# Designing a minibinder for a Pseudomonas YD repeat protein

The surface to be covered is a stretch of beta strands and adjoining loops on a YD repeat-containing protein from Pseudomonas sp. NFR16. It presents a mixture of nonpolar, polar and charged side chains to a helical minibinder of 72 residues. All structures and binding effects here are inferred by computation, not observed in experiments.

Target sequence, possibly one domain of the protein: MQQDWLRDPEDPTTVTALRLTTHTHYDDWGQTSLSVTPDGVESHTEHNPINLSVKSWQQNGALKGPHTVTHHNAAGSAIMEQLYDAEGGLIRARKWQRDGLDRVTRTTLQVPGQVDRVTSVQLDAYGRIVEQRLADDTVVNWTFAAHSDDNHPETIAVTASLVTLAS

Starting binder: SLLRDYEGALEYNLDPETTRQAARAAERGDYEAAIEYLRELLEEARGDPNKRFDIDLIEDIIDELEAELEAQ

Structure prediction before any mutation:
Amino acid sequence: MQQDWLRDPEDPTTVTALRLTTHTHYDDWGQTSLSVTPDGVESHTEHNPINLSVKSWQQNGALKGPHTVTHHNAAGSAIMEQLYDAEGGLIRARKWQRDGLDRVTRTTLQVPGQVDRVTSVQLDAYGRIVEQRLADDTVVNWTFAAHSDDNHPETIAVTASLVTLAS
Amino acid sequence: SLLRDYEGALEYNLDPETTRQAARAAERGDYEAAIEYLRELLEEARGDPNKRFDIDLIEDIIDELEAELEAQ
């Protein structure tokens, strides 16, 4: 807020009041590129409108934390997110596959050295989820009334897929 | 198309010139050339354990382009 209106060059409390504010900087496109909290933590955001990526990280003085790179489709929705440690090693990646209406139909979590964890959905003509497959191969099915277009299912069934247990 | 959607991610993680060559070939309908460039990116990704996810993505893109090639 407007605490700097109390600025007195002989009064150190005016400087202290200014340090209680968040400072924000913007890139050439008018998007936030740096935000500094009152406790001095820097939140950096690096936008690349050519390859539709956003890199973000936090920094305290000279110490940089892990960073995230998020990639987007032309509609502006996230389609991949990668988390890197301070040394540039990939910690994990997440991928979202989408249909022609930009709705997520498959999410994949990838961790180096581990099997991918995949969640997927099938949608009906009204955009309702009729099947969801979880990463442990649990399948959840929703059955809707014939000719119904509301979100009130008649049944919800949960099963495990035996085929995936053989992997 | 998957290649158009993910061109930025591939350029970020792998050789950007080869990625652009694949994209340009696909834009002109030369899906055989696009697949060849994508296989070069696969070779690059296989040399780096941090690029396993890029391998899966490139394989999905190649599958899509092969389907388009058969539909011609």

Each mutant is made from the working design, the best binder so far, and compared with it. All edits are to the binder.

## 1. N13S

Is the binder worse after N13S than it is at the start?

Prediction: No, it binds better. The starting design has no reliable placement on the target, and the new Ser13, in helix 1, makes no consistent contact, so the contacts leave the gain unexplained. N13S enters the working design.

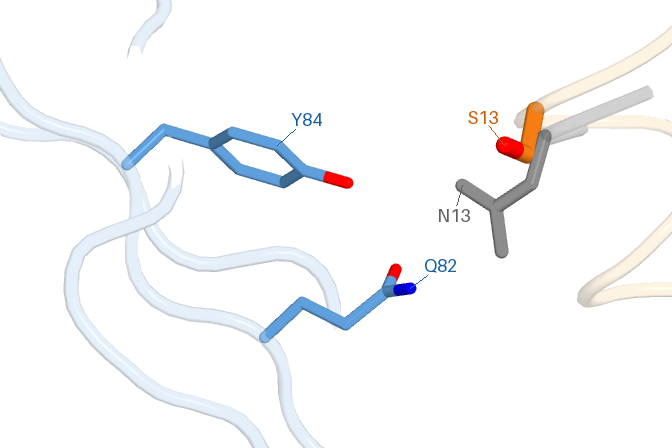
N13S near target Gln82 and Tyr84, with the old side chain gray, the new one orange and target residues blue. Each close-up shows one of several predicted models, with close polar atoms joined by dashes; the text counts only contacts that most of the models share.

## 2. Y12F

What does Y12F do to binding?

Prediction: It reduces binding greatly. Binder Tyr12 lies against target Val69, His71 and Tyr84 and hydrogen-bonds to His67. Phenylalanine keeps the ring but lacks the hydroxyl, and the mutant cannot be placed with confidence. The hydroxyl appears to matter at this stage, and Tyr12 stays.

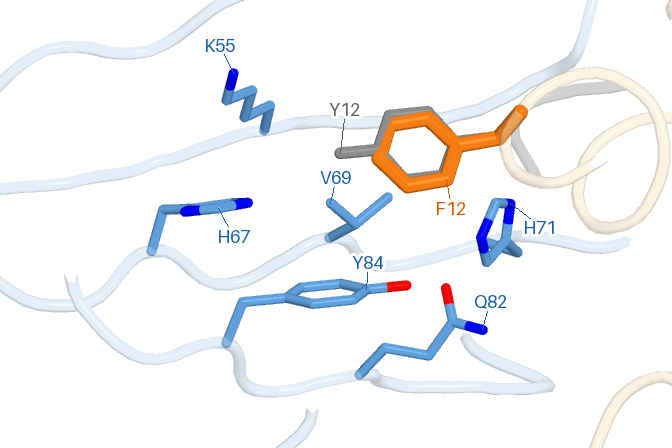
Y12F among target His67, Val69, His71 and Tyr84.

## 3. D5A

What is the call on D5A: keep, cut or indifferent?

Prediction: Cut; binding worsens sharply. Asp5, in binder helix 1, only grazes target His72 and Ile79, yet alanine leaves the binding arrangement uncertain. Such light contacts do not explain so large a loss.

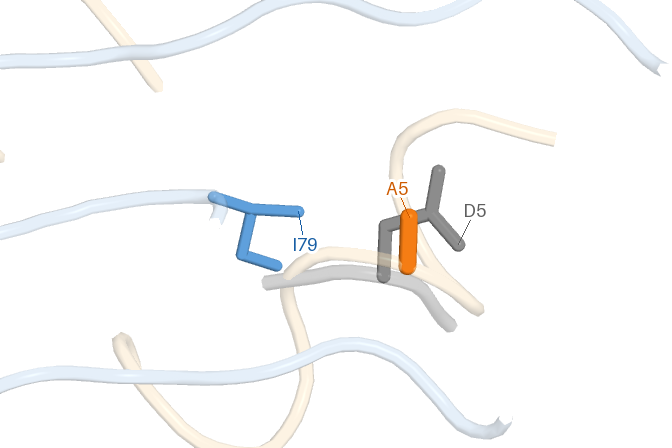
D5A beside target Ile79.

## 4. F53M

How does the F53M mutant bind compared with the working design?

Prediction: Much more tightly. In binder helix 4, Phe53 rests on target Leu90, Gln110, Val111 and Pro112. Methionine instead settles among target Met80, Ala93, Arg94, Lys95, Thr108 and Gln110, and its backbone hydrogen-bonds to Gln110. Its flexible nonpolar chain probably follows these strands better than a rigid ring can.

Elsewhere, binder Arg52 gains a hydrogen bond to the backbone of target Gln114, while binder Tyr12 loses its bond to target His67, which now seems dispensable. F53M is carried forward.

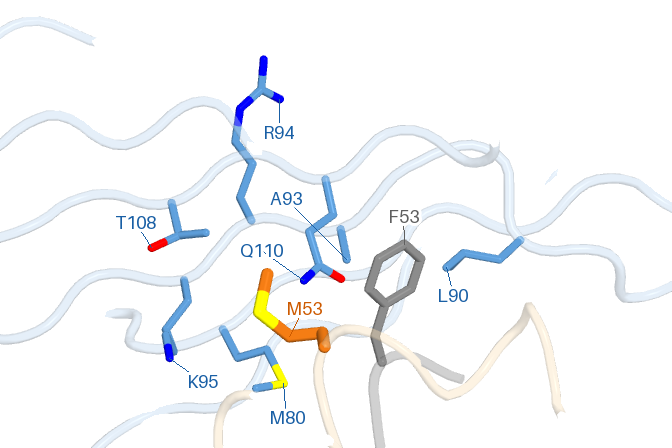
F53M with target Met80, Leu90, Ala93, Lys95 and Gln110.

## 5. A9L

Does the A9L mutant bind more tightly than the working design?

Prediction: No, far less tightly. Ala9, in binder helix 1, sits against target His71. Leucine keeps that contact and also reaches target Met80, but its bulk may crowd a spot where the helix needs to lie close. Ala9 stays.

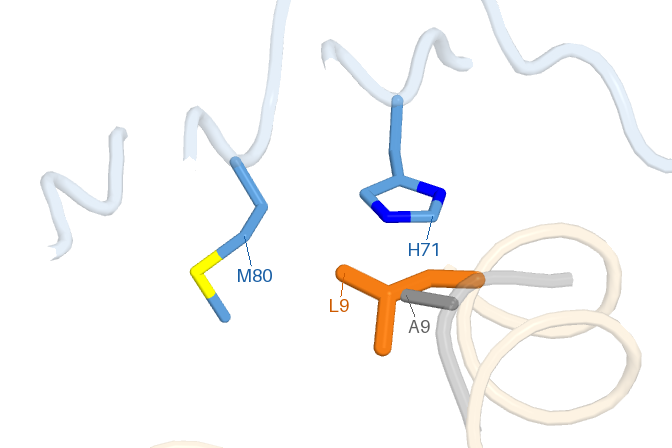
A9L beside target His71 and Met80.

## 6. L57F

Would L57F be a gain or a loss for binding?

Prediction: A large loss. Leu57, in binder helix 4, brushes target Met80 and Lys95. Phenylalanine leans more fully on Lys95, but binder Tyr6 loses its own contact with that lysine and its hydrogen bonds to the backbones of target Ile79 and Trp96. The new ring seems to displace a more useful one, so Leu57 remains.

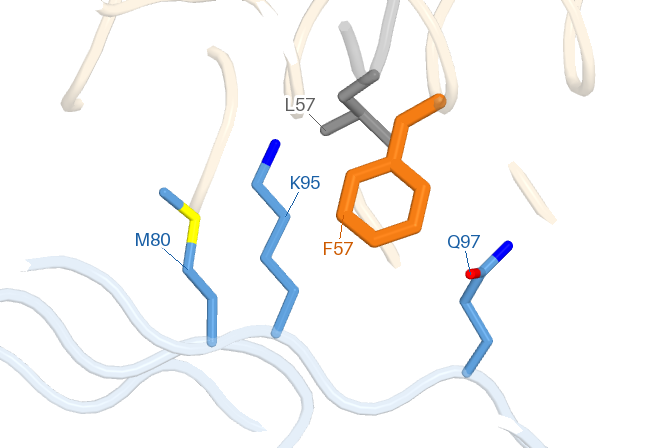
L57F with target Met80, Lys95 and Gln97.

## 7. R52Y

Does R52Y make a worse binder than the working design?

Prediction: Yes, much worse. Arg52, in binder helix 4, lies along target Gln110, hydrogen-bonds to the Gln114 backbone and forms a salt bridge with Asp116. With tyrosine, no dependable complex emerges. A neutral ring cannot replace the charge pairing, which may explain the loss. Arg52 stays.

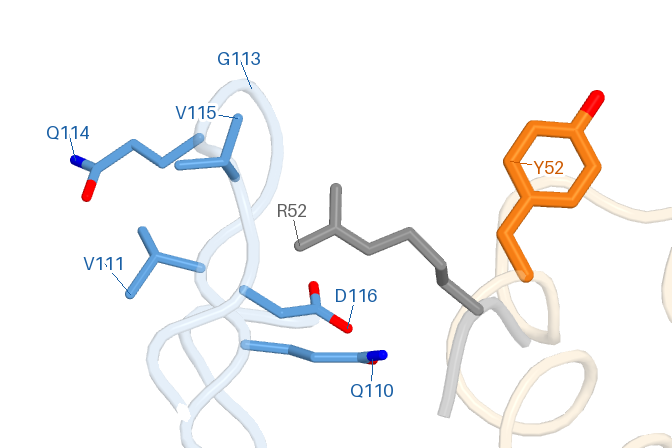
R52Y laid onto the earlier design's pose, with target Gln110, Gln114 and Asp116.

## 8. R52N

What is the consequence of R52N for binding?

Prediction: Greatly reduced binding. Asparagine can form hydrogen bonds, but it is short and uncharged, and this mutant also has no reliable placement. Polarity alone seems a poor substitute for arginine's reach and its attraction to target Asp116. The edit is dropped.

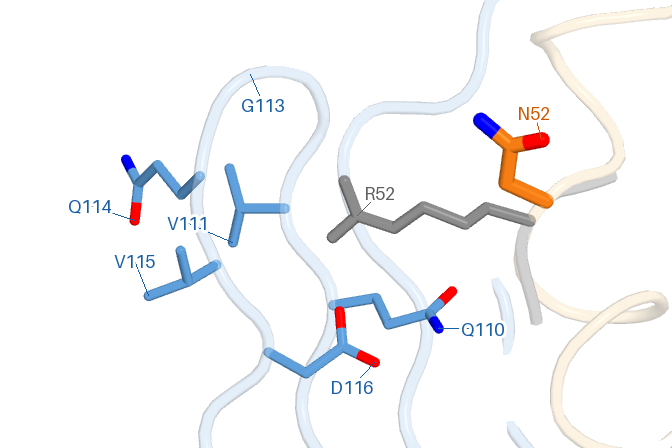
R52N laid onto the earlier design's pose, with target Gln110, Gln114 and Asp116.

## 9. M53L

Is M53L one to keep, one to cut, or a matter of indifference?

Prediction: Cut; binding is much weaker. Leucine preserves most of methionine's contacts but no longer reaches target Thr108, and binder Asp56 loses its hydrogen bond to target Gln110. Both side chains are nonpolar, so methionine's longer, unbranched shape probably makes the difference.

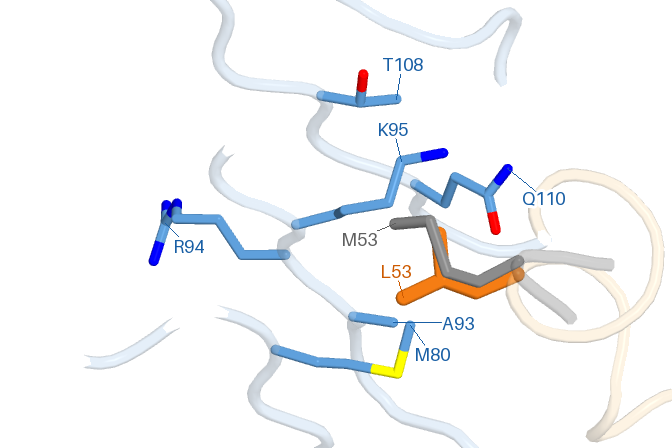
M53L among target Met80, Ala93, Lys95, Thr108 and Gln110.

## 10. D54L

How does binding with D54L compare with that of the working design?

Prediction: It is far tighter. Asp54, in binder helix 4, only skims target Gln82, whereas leucine rests against target Met80. Replacing a charge with a hydrocarbon likely suits this nonpolar neighbor. Binder Tyr12 also gains contacts with target Asn51 and Ser53, although binder Arg52 gives up its bond to the backbone of target Gln114. D54L joins N13S/F53M in the working design.

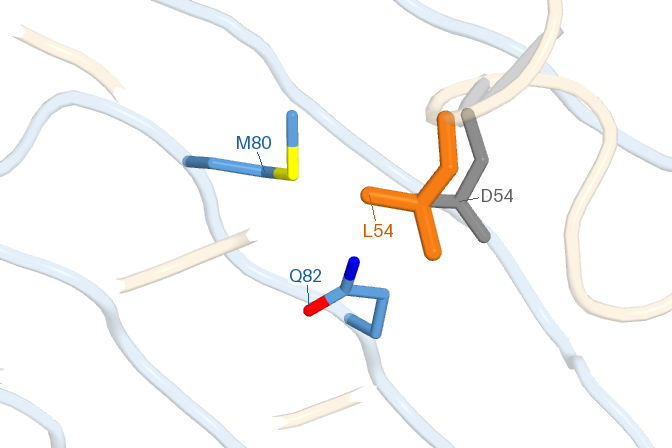
D54L beside target Met80 and Gln82.

## 11. A9G

Does A9G tighten binding relative to the working design?

Prediction: No, it loosens it greatly. Glycine removes the methyl group that meets target His71 and may also destabilize helix 1; the binder's position becomes uncertain. Taken with A9L, this suggests that the site needs a side chain, but a small one. Ala9 is retained.

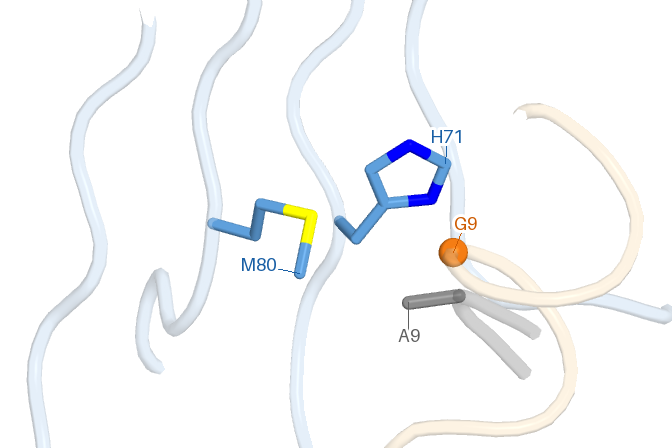
A9G beside target His71 and Met80.

## 12. E11L

Is E11L a gain or a loss for binding?

Prediction: A heavy loss. Glu11, in binder helix 1, has only a glancing contact with target Asn51, yet the leucine mutant finds no convincing placement. The contacts do not account for this, and Glu11 stays.

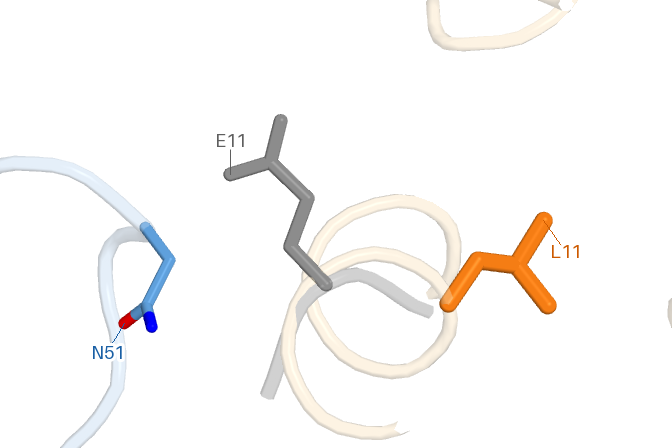
E11L laid onto the earlier design's pose, near target Asn51.

## 13. G8H

Is the G8H mutant a worse binder than the working design?

Prediction: Yes, by a wide margin. Gly8, in binder helix 1, lightly touches target Asn51 and His71. Histidine finds no steady partner, the binder shifts, and its Tyr12 loses contact with target Asn51 and Ser53. The ring may be hard to fit here. Gly8 remains.

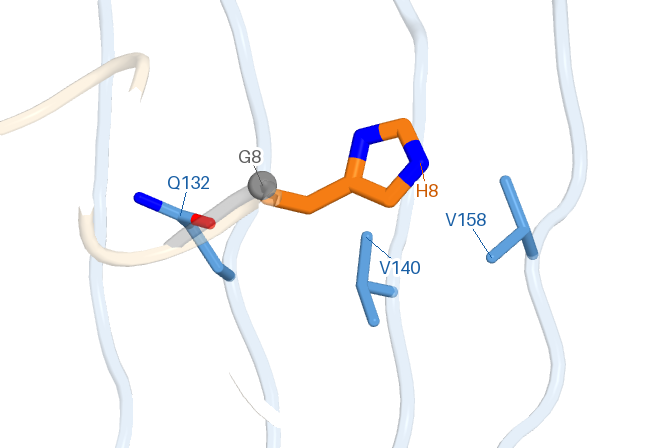
G8H with the old binder laid onto the new pose, showing target Gln132, Val140 and Val158.

## 14. M53E

What effect does M53E have on binding?

Prediction: A steep reduction. Glutamate touches only target Leu90 and Gln110, leaving most of the patch that methionine covers, probably because burying a charge there is costly. The binder moves, its Leu2 parting from target Gln97 and its Tyr12 from target Asn51 and Ser53. Met53 stays.

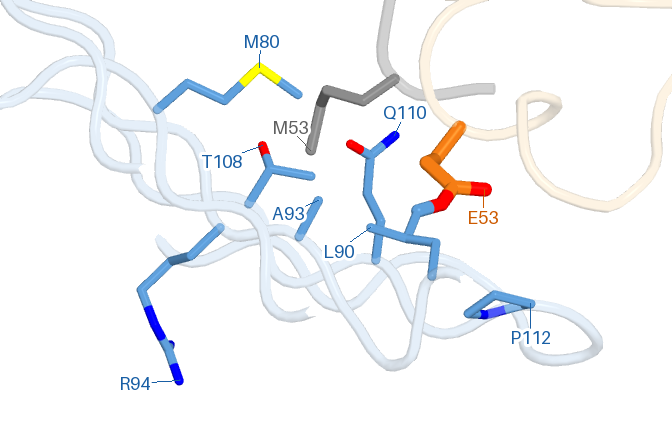
M53E with target Met80, Leu90, Ala93, Thr108 and Gln110.

## 15. L54F

Keep, cut or indifferent: which fits L54F?

Prediction: Cut; binding worsens greatly. Phenylalanine meets target Met80 as leucine does, but the binder shifts, perhaps to accommodate the ring. Binder Ser13 and Arg52 gain hydrogen bonds to target Gln82 and the Gln114 backbone, respectively. These apparently cannot offset the separation of binder Leu2 from target Gln97 and of binder Tyr12 from target Asn51 and Ser53.

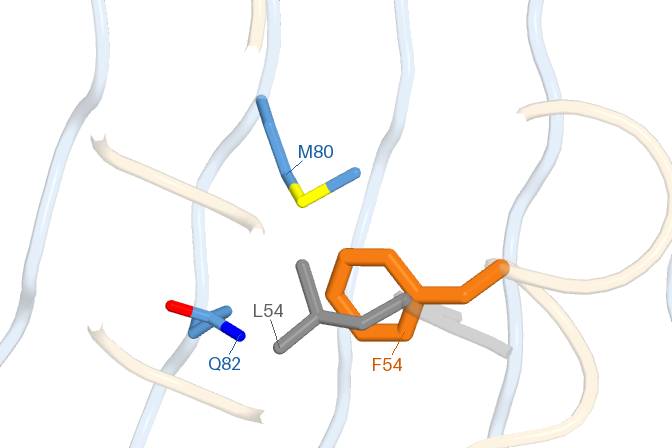
L54F beside target Met80 and Gln82.

## 16. D60E

How well does the D60E mutant bind next to the working design?

Prediction: About equally well. Asp60, in binder helix 4, forms a salt bridge with target Lys95. The longer glutamate keeps it and adds another with target Arg106. The costs of shedding water and ordering a longer chain may cancel the benefit. The working design keeps Asp60.

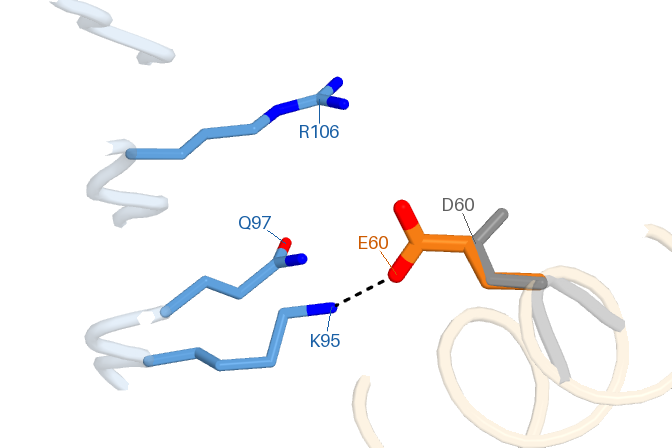
D60E with target Lys95, Gln97 and Arg106.

## 17. R52K

Does the R52K mutant hold the target more tightly than the working design does?

Prediction: No, about as tightly. Lysine preserves both the contact with target Gln110 and the salt bridge with Asp116. Set beside the tyrosine and asparagine mutants, this suggests that a long, positive side chain is what counts. With no clear gain, Arg52 stays.

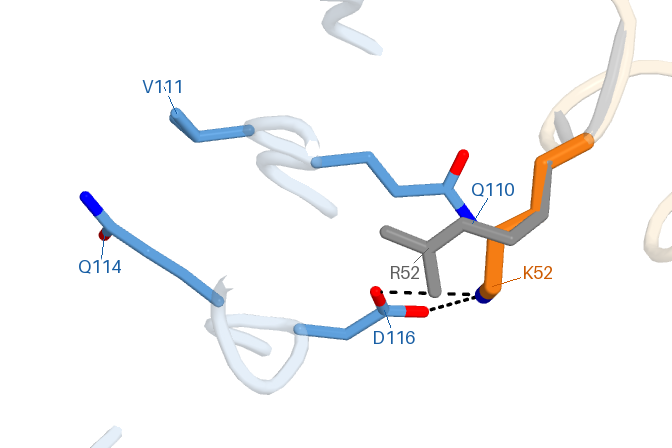
R52K with target Gln110, Val111, Gln114 and Asp116.

## 18. G8N

Would binding gain or lose from G8N?

Prediction: Neither, to any clear degree. Where glycine makes only faint contact, asparagine nestles against target Asn51 and hydrogen-bonds to the backbones of Asn51 and His72. Binder Arg52 also regains its bond to the backbone of target Gln114. However, binder Leu2 leaves target Gln97, and binder Tyr6 loses its bond to the backbone of target Ile79. The changes seem to balance, and Gly8 is retained.

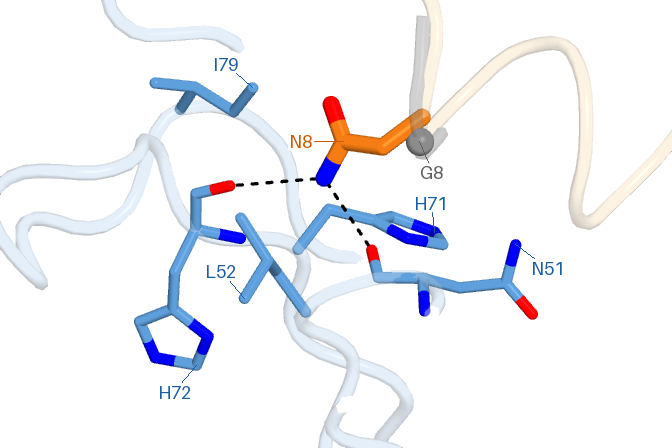
G8N among target Asn51, His71, His72 and Ile79.

## 19. M53F

Does M53F leave the binder worse than the working design?

Prediction: Yes, far worse. Phenylalanine returns, now next to binder Leu54. It keeps contact with target Met80, Ala93 and Gln110 but trades Arg94, Lys95 and Thr108 for Gln82 and Leu90. Binder Ser13 gains a hydrogen bond to target Gln82, while binder Leu2 loses target Gln97 and binder Tyr12 loses target Asn51 and Ser53. The ring again seems a poorer fit to the strands, so Met53 stays.

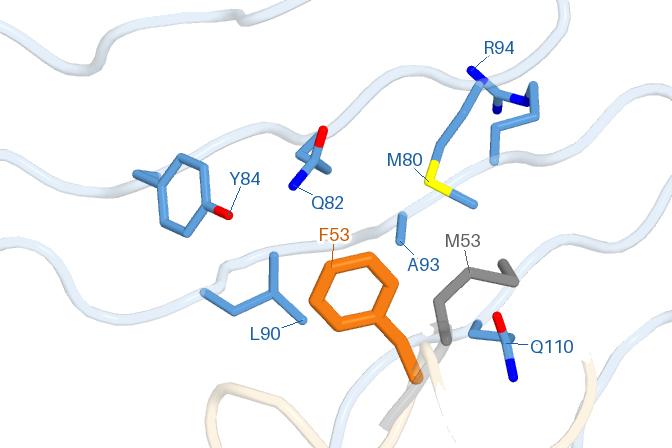
M53F with target Met80, Gln82, Leu90, Ala93 and Gln110.

## What this target wants from a binder

The best design overall is N13S/F53M/D54L. It has a confidently modelled interface and is predicted to bind far better than the starting design.

Final binder: SLLRDYEGALEYSLDPETTRQAARAAERGDYEAAIEYLRELLEEARGDPNKRMLIDLIEDIIDELEAELEAQ

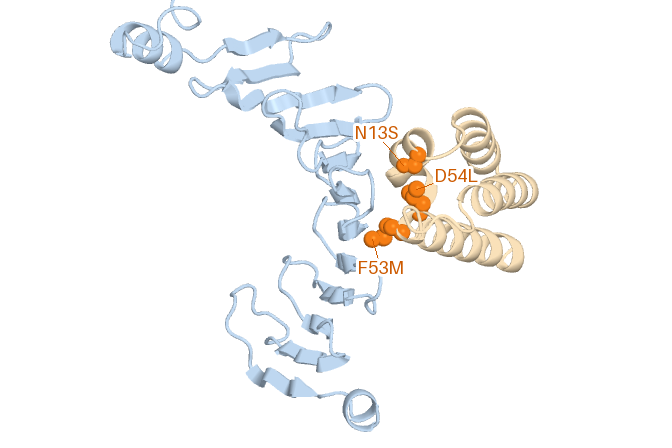
The final complex, with the target pale blue, the binder pale orange and the side chains changed by N13S/F53M/D54L as orange spheres.

In binder helix 4, the predictions favor a nonpolar center of the proper shape. Methionine at 53 spans the target strands from Met80 to Thr108 and Gln110, and outperforms leucine, phenylalanine and glutamate. Leucine at 54 covers target Met80 and does better than aspartate or phenylalanine. Around this center, the predictions favor arginine or lysine at binder position 52, facing target Asp116, and accept either acidic residue at 60, facing target Lys95.

In binder helix 1, they favor tyrosine at 12, against target Asn51, Ser53, Val69 and His71, and alanine at 9, also against His71. Serine is preferred to asparagine at 13, for no evident reason. Other parts of the modelled interface go untested by direct edits: binder Tyr6 hydrogen-bonds to the backbones of target Ile79 and Trp96, binder Asn50 to those of target Gly88 and Leu90, and binder Asp56 to target Gln110, while binder Leu2 rests on target Gln97.

The predictions disfavor bulkier side chains at binder positions 9 and 57, glycine at 9, histidine at 8, uncharged residues at 52, and nonpolar replacements for Asp5 or Glu11. They favor preserving the fit of both helices together, since a contact added by one often comes with contacts lost by the other.